# Designing an antibody Fv against an Xcc1710-like domain-containing protein

Target, an Xcc1710-like domain-containing protein from Gammaproteobacteria: MNFSLADSADGFNIQAFEPGEIRINERIFTRNLILTPEKLLEDWPAEDVASLQDTHFEAILELAPDILLLGTGERQIFPSAACYANLMSRRIGIEIMDTAAACRTYNILAAEDRRVAAALLLR

Starting Fv, numbered sequentially along each chain: VH: EVQLVQSGAEVKKPGSSVKVSCKASGGSSEMPLFSWVRQAPGQGLEWMGVILGIIQLADYAQKFQGRVTITADESTSTAYMELSSLRSEDTAVYYCARKVAEGVGTASGYWGQGTLVTVSS VL: NFMLTQPHSVSESPGKTVTISCTRSSGSIGRRSYQWYQQRPGSAPTTVIYRNTNRPSGVPDRFSGSIDSSSNSASLTISGLKTEDEADYYCQSSDGEPNDKVFGGGTKLTVL

Backbone model:
């Protein structure tokens, strides 16, 4: 997995979100992604909630955040718990919400210097 | 509009405890993040701790670890801060503060009016 | 683990620009999440900058925050000073740990 590193003191900041489009540090992304304040994975292969598997969360295990925000698109959709069971065994808190809420929550938690990761389905 | 209303002033004896409440009214309860900050007379601000309502996790400044408990009741949009084993040095105005997302990329911070706690014998 | 040092006071004339510094005492801290608060006499604080450079809704764009890694410091800049800006200003940061948040000592801004 290849992470892009933040090149500003503020880290990765989500500036705008609409279904299918997210702006992070003046760049536009249209594919599903994972970010922390320090790292961005823009080639996250997850397609939708129904197809999530444990392998889609390997990047989260590597990032080892305290909190994962899973943005499930335009509505909150709960995936099978089996796909993130390994995160819970590592004491990674997971919160599942629609993606707009995940973007807002990520920015607030990052501003509180929390070890937060966001895994975002843009649609 | 969001308002934070704190409980009234209290006078306490050394060795006792105080519990201050902070009720949020108006606006969304989407993301209650409450911080507690105090200010002794004529002094600056001192961070005490925070509760992350999303995951129900409280974190405390090391100075207050073991003496402070911060809780939140999401059904009433109310946060509480309890400080035990009070000393005269704990005389201060205690503020709650709430951070709320207004949209992606924007947030607002709201502060309660403060609660004076006086610790005297 | 660390301290934030602010000047005790600064003063400047209406319409001018002032910069309040906030110098970090120790460390090779990689993360620099700085907040700035305004407190008028007898009032609760209000947030004017969060996460180094962001303004909450309702804060005028003449308030700006910045980070200078060469001096290991944060700054609050207020341009077009108004008499209503006269207040105490506090910076706040952390060490990337949830229980290690620190305020600076505060700066009294006088607008003359």
């Amino acid at each position: 997995m290849n992470f892009s590193l933040a090149d500003s003191a503020d880290g990765f900041n989500i500036q705008a979100f609409e279904p299918g489009e997210i702006r992070i540090n003046e760049r536009i992304f249209t594919r599903n992604l994972i970010l922390t304040p320090e790292k961005l994975l823009e080639d996250w292969p997850a397609e939708d909630v129904a197809s999530l598997q444990d392998t889609h969360f390997e990047a989260i295990l590597e990032l080892a955040p305290d909190i994962l925000l899973l943005g499930t698109g335009e509505r909150q959709i709960f995936p099978s718990a089996a796909c993130y069971a390994n995160l819970m065994s590592r004491r990674i808190g997971i919160e599942i919400m629609d993606t707009a809420a995940a973007c807002r929550t990520y920015n607030i938690l990052a501003a509180e210097d929390r070890r937060v990761a966001a895994a975002l389905l843009l649609r | 509009e969001v308002q934070l209303v704190q409980s009234g002033a209290e006078v306490k004896k050394p060795g006792s405890s105080v519990k201050v409440s902070c009720k949020a009214s108006g606006g969304s309860s989407e993301m209650p993040l409450f911080s507690w900050v105090r200010q002794a007379p004529g002094q600056g601000l001192e961070w005490m701790g925070v509760i992350l309502g999303i995951i129900q996790l409280a974190d405390y400044a090391q100075k207050f670890q073991g003496r402070v408990t911060i809780t939140a009741d999401e059904s009433t949009s109310t946060a509480y801060m309890e400080l035990s084993s009070l000393r005269s040095e704990d005389t201060a105005v205690y503020y709650c503060a709430r951070k709320v997302a207004e949209g992606v990329g924007t947030a607002s911070g709201y502060w309660g009016q403060g609660t004076l706690v006086t610790v005297s014998s | 683990n660390f301290m934030l040092t602010q000047p005790h006071s600064v003063s400047e004339s209406p319409g001018k620009t002032v910069t309040i510094s906030c110098t970090r005492s120790s460390g090779s801290i990689g993360r620099r999440s700085y907040q700035w608060y305004q407190q008028r006499p007898g009032s609760a604080p209000t947030t004017v900058i969060y996460r180094n450079t962001n303004r909450p809704s309702g804060v005028p764009d003449r308030f700006s925050g910045s980070i200078d890694s060469s001096s290991n410091s944060a700054s609050l800049t207020i341009s077009g000073l108004k008499t209503e800006d006269e207040a105490d200003y506090y910076c706040q940061s952390s060490d990337g740990e949830p229980n290690d948040k620190v305020f600076g000592g505060g700066t009294k801004l006088t607008v003359l």

All structures, and every verdict on whether a change strengthens, weakens or preserves binding, are computed rather than measured.

## The VH loops and the VL rim

Relative to the starting design, our first reference, would VH T106->V with VL G96->S be expected to raise or lower binding?

Prediction: Raise it, most likely. VH T106 has no stable contact, whereas valine rests against target N107 and I108. VL 96 loses a faint touch on target D113. Placing a methyl instead of a hydroxyl beside isoleucine plausibly helps, though neither change is tested alone. This variant becomes the reference.

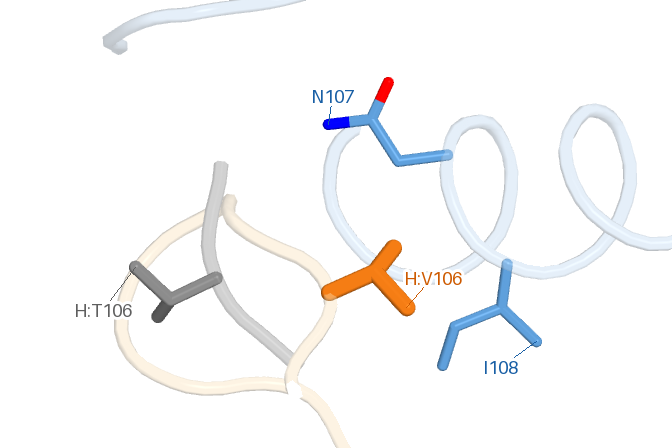
VH T106->V beside target N107 and I108, with the old side chain gray, the new one orange and target residues blue. In every panel, a dashed line is a polar contact in that particular model; the text follows the consensus of the predictions, so the two can differ.

Is modelled binding better after VH E102->D and V104->F with VL R32->Y and N54->H, or not?

Prediction: Not better; about the same. Phenylalanine keeps the valine's contacts and adds target F17 and R104, while histidine settles against target D10. VH 102 and VL 32 still make little or no contact. The added packing brings no net gain, and the reference stays.

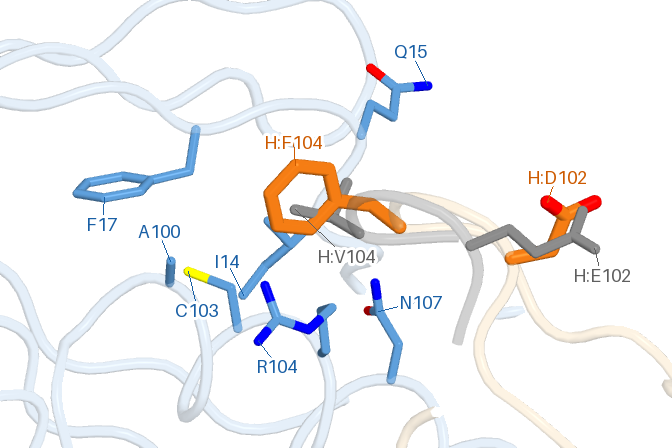
VH V104->F and E102->D, with target Q15, F17, C103, R104 and N107.

True or false: VH M31->I with L52->S would be expected to cost some binding.

Prediction: True, and the loss is large. In the reference, VH M31 meets target A101 and VH L52 meets target L109. The variant cannot be placed reliably, so its contacts are unknown. Replacing a nonpolar leucine with a small polar serine is one possible cause.

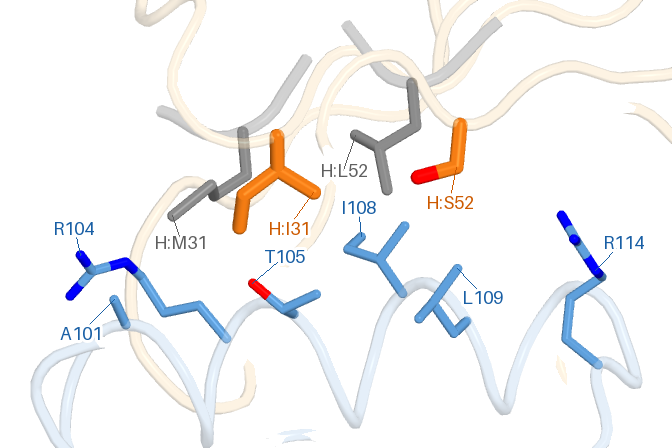
VH M31->I and L52->S, with target A101, R104, I108 and L109.

Would VH L33->K and V104->I with VL R32->M and N52->F be expected to raise or lower binding?

Prediction: Lower it sharply, most likely. No trustworthy pose emerges. In the reference, VH L33 lies against target I108 and E112, and VL N52 hydrogen-bonds to target A9 and D10. Adding charge at the first site or removing polarity at the second could hurt, but the four changes cannot be separated.

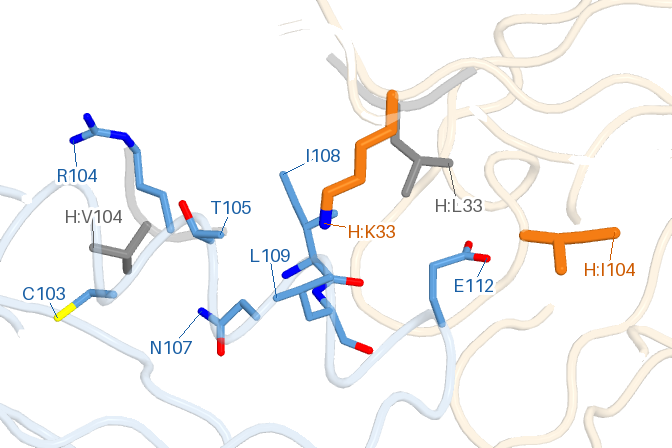
VH V104->I and L33->K laid onto the reference pose, with target C103, N107, I108 and E112.

Does predicted binding improve after VH L52->F and I55->F with VL S33->A and N52->Y?

Prediction: No, it is worse. Both phenylalanines preserve the earlier packing, and VH F55 adds target I67. However, VL A33 loses the side-chain hydrogen bond to target D113, and VL Y52 trades hydrogen bonds to target A9 and D10 for packing. Those polar losses may outweigh the added contact.

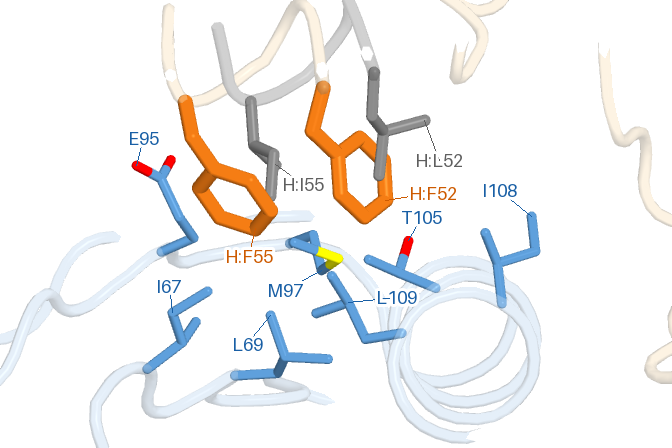
VH I55->F and L52->F, with target I67, E95 and L109.

## Around target D10 and E112 to R114

True or false: VL R31->F, S33->N, R51->F and N52->V would weaken computed binding.

Prediction: True, by a wide margin. The original residues hydrogen-bond to target A6, A9, D10, N13 and D113. The variant has no dependable pose, but three replacements have side chains unable to hydrogen-bond, probably a poor match for this polar, acidic surface.

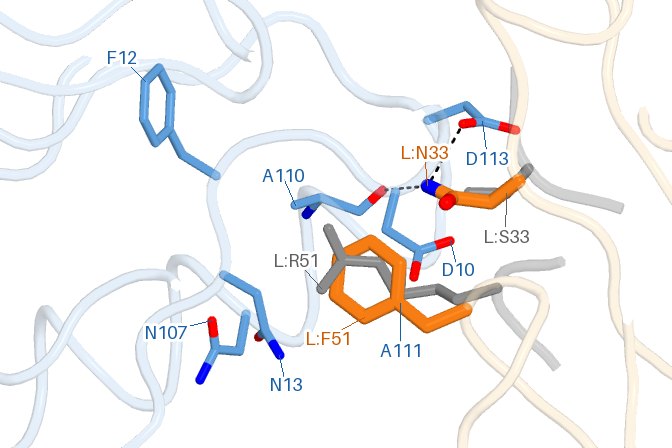
VL R51->F and S33->N, with target D10, N13, A111 and D113.

Relative to the reference, should we expect VH V50->D with K99->L to raise or lower binding?

Prediction: Neither; it likely stays about the same. Leucine gives up the salt bridge to target E112, and aspartate puts a negative charge near that glutamate. Elsewhere, VL S96 gains target R115 while other contacts disappear. The contacts do not explain this tolerance, and the reference is kept.

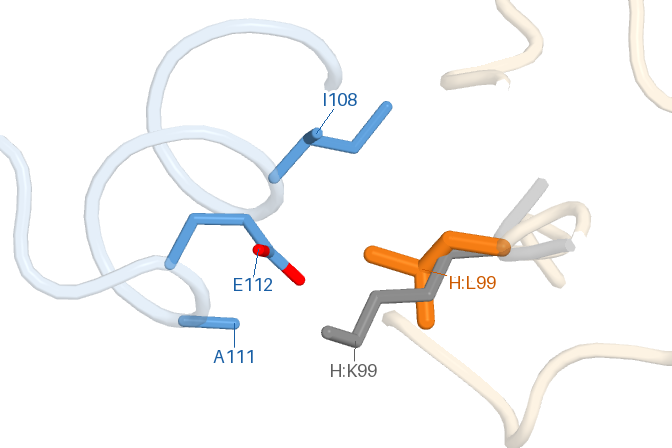
VH K99->L, with target I108, A111 and E112.

Is computed binding better after VH D59->T with VL N54->F, or not?

Prediction: It is worse. VH 59 exchanges its salt bridge to target R114 for a hydrogen bond. VL 54, which only grazes target D10 as asparagine, now lies against target D10 and N13. The lost charge pair is a plausible cause, though it is not isolated.

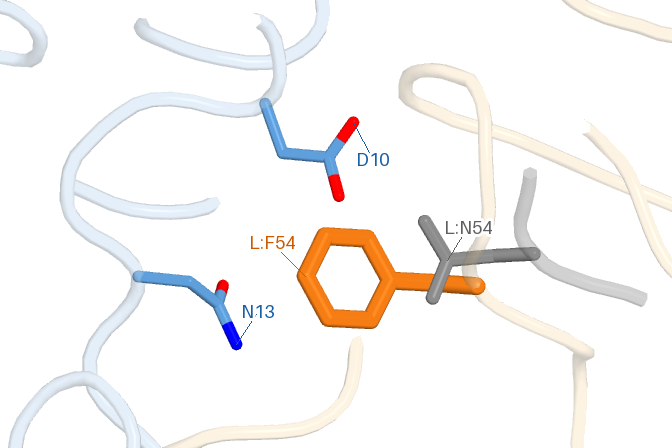
VL N54->F, with target D10 and N13.

## Along the target helix and its flanks

True or false: VH M31->D would cost the Fv some of its predicted binding.

Prediction: False; it gains binding. Methionine rests against target A101, whereas aspartate forms a salt bridge with target R104. This lone change earns the credit, probably because a negative side chain complements the arginine. The variant becomes the reference.

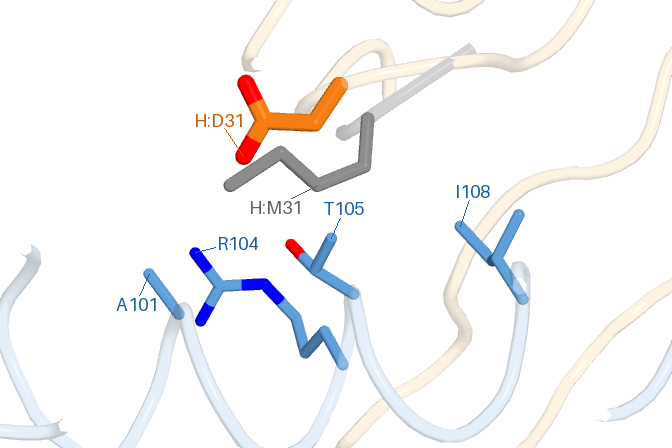
VH M31->D, with target A101, R104, T105 and I108.

Would VH S35->H with VL S94->K be expected to strengthen or weaken binding?

Prediction: Neither, most likely. VH 35 gains a hydrogen bond to target E112. VL 94 still bonds to target D113, now through the target's backbone, but brings positive charge near target R114. VH V104 also loses some packing. Gains and losses may cancel, and the reference stands.

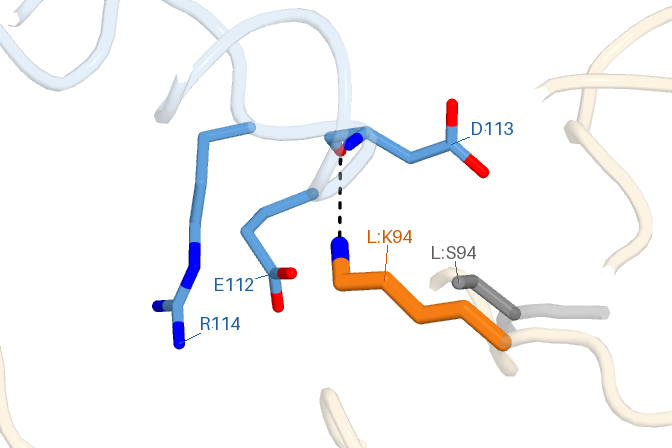
VL S94->K, with target E112, D113 and R114.

Is modelled binding better after VH K99->R and V104->N with VL S33->H and N52->K?

Prediction: Better, yes. VH R99 keeps the salt bridge to target E112, while VH N104 gives up the valine's packing and only brushes target N13 and Q15. VL H33 loses a side-chain hydrogen bond but fits against target D10, A111 and D113. VL K52 bonds to the backbone of target A9 instead of to D10, which now forms a salt bridge with VL R51. A better fit around the acidic residues may contribute. All four changes enter the reference together.

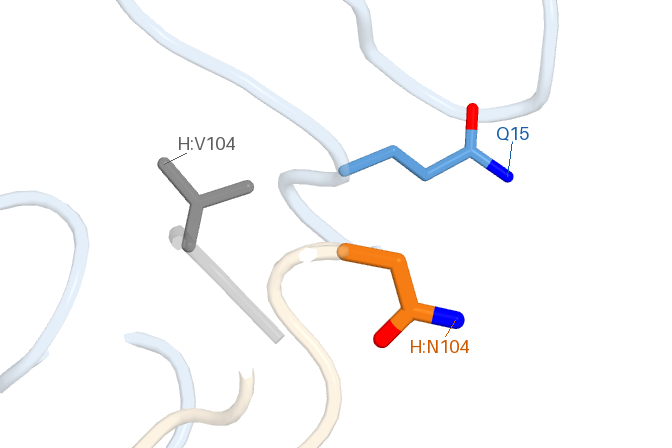
VH V104->N near target Q15, with the old binder laid onto the new pose.

True or false: VH E30->S, L33->V, N104->Y and G109->P would reduce predicted binding.

Prediction: True, a great deal is lost. Serine drops the contact with target R104, and the shorter valine no longer reaches target I108. Tyrosine spreads over target Q15 to F17, C103 and R104, but the VL R51 salt bridge disappears. Proline makes no steady contact, yet could strain the loop. Any of these may contribute.

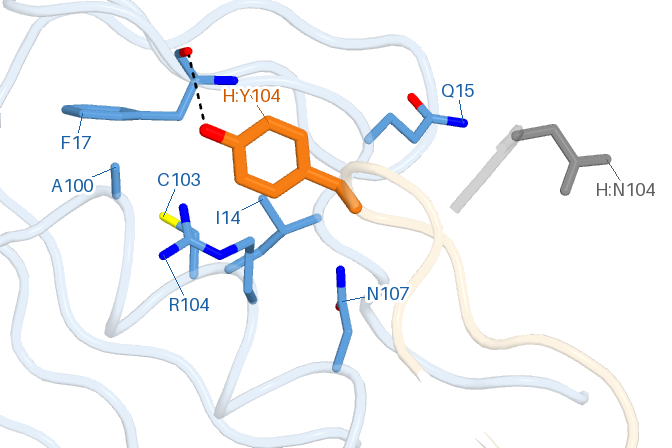
VH N104->Y near target Q15, F17, C103 and R104, with the old binder laid onto the new pose.

Would VH I55->L and D59->N with VL R51->K and N99->L be expected to raise or lower binding?

Prediction: Lower it greatly, most likely. VH L55 loses target L109, and VH N59 reduces the salt bridge with target R114 to a hydrogen bond. VL K51 bonds to target N13 instead of pairing with D10, while VL L99 still touches target R114. Losing both charge pairs probably matters, however conservative those swaps look.

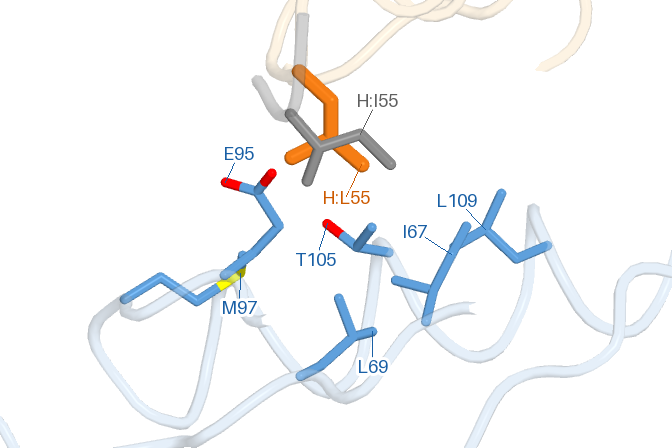
VH I55->L, with target I67, E95 and L109.

Is computed binding better after VL R32->A, or not?

Prediction: Not better; essentially unchanged. Arginine leans on target D113, which alanine hardly reaches, and VL S94 gains packing there. The arginine forms no salt bridge, which may be why it seems dispensable. The reference stays.

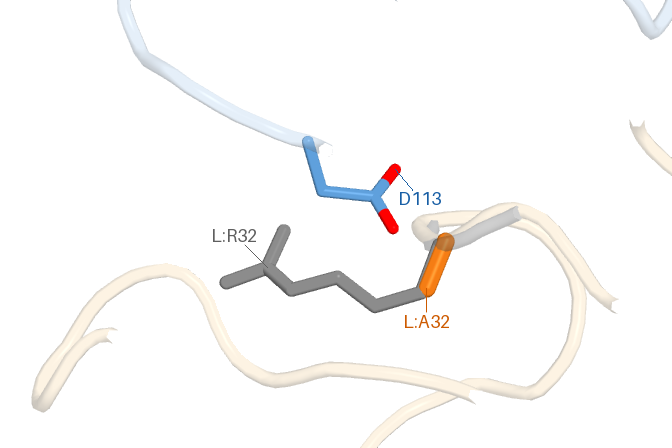
VL R32->A, with target D113.

True or false: VH N104->F would be expected to cost some binding.

Prediction: True, binding is lost. Asparagine scarcely meets the target, whereas phenylalanine covers target A16, F17, A100, C103 and R104. Meanwhile, VL N54 loses its hydrogen bond to target D10, and VL N99 loses target R114. The ring may shift the Fv, gaining local contact at the expense of the fit elsewhere.

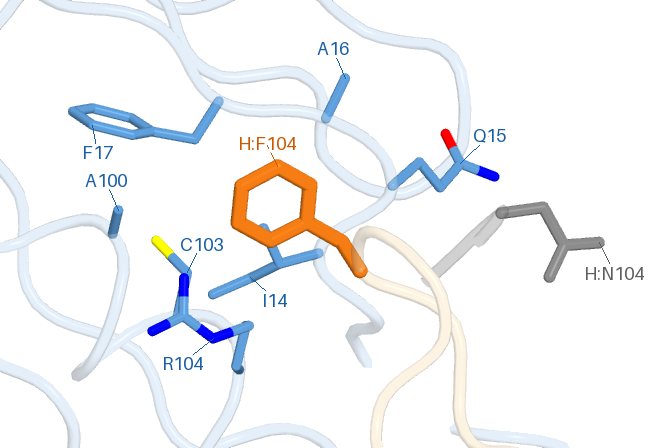
VH N104->F near target A16, F17, A100, C103 and R104, with the old binder laid onto the new pose.

## The whole interface

The best design carries VH M31->D, K99->R, V104->N and T106->V with VL S33->H, N52->K and G96->S. It is predicted to bind far better than the start, with a confidently modelled interface.

Final Fv: VH: EVQLVQSGAEVKKPGSSVKVSCKASGGSSEDPLFSWVRQAPGQGLEWMGVILGIIQLADYAQKFQGRVTITADESTSTAYMELSSLRSEDTAVYYCARRVAEGNGVASGYWGQGTLVTVSS VL: NFMLTQPHSVSESPGKTVTISCTRSSGSIGRRHYQWYQQRPGSAPTTVIYRKTNRPSGVPDRFSGSIDSSSNSASLTISGLKTEDEADYYCQSSDSEPNDKVFGGGTKLTVL

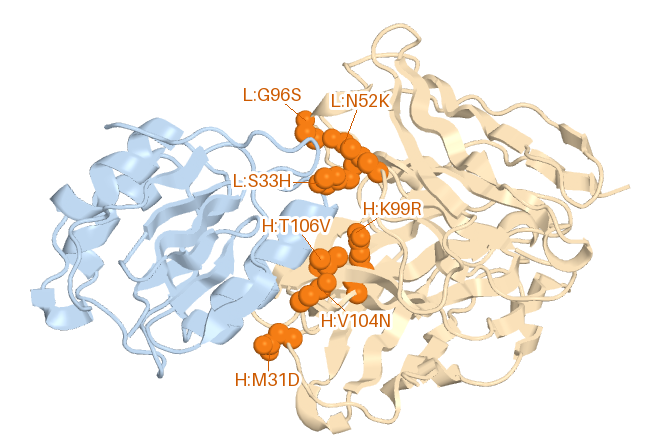
The final complex, with the target pale blue, the binder pale orange and side chains that differ from the start as orange spheres.

The predictions favor a nonpolar center flanked by complementary charges. Aliphatic VH L33, L52 and I55 cover target I108 and L109, and valine at VH 106 belongs to an improved variant. Acidic VH D31 and D59 pair with target R104 and R114, with the clearest evidence for VH D31. Basic VL R51 pairs with target D10, while VH R99 and VL K101 meet target E112, although one variant tolerates losing the VH 99 bridge. Polar residues at VL 33, 52 and 94 suit the target loops around D10 and D113.

The predictions argue against phenylalanine in place of VH N104, despite its extra contacts. More tentatively, since these changes come in groups, they disfavor polar or shorter residues in the center, neutralizing VH D59, replacing VL R51, and aromatic or nonpolar side chains at VL 52.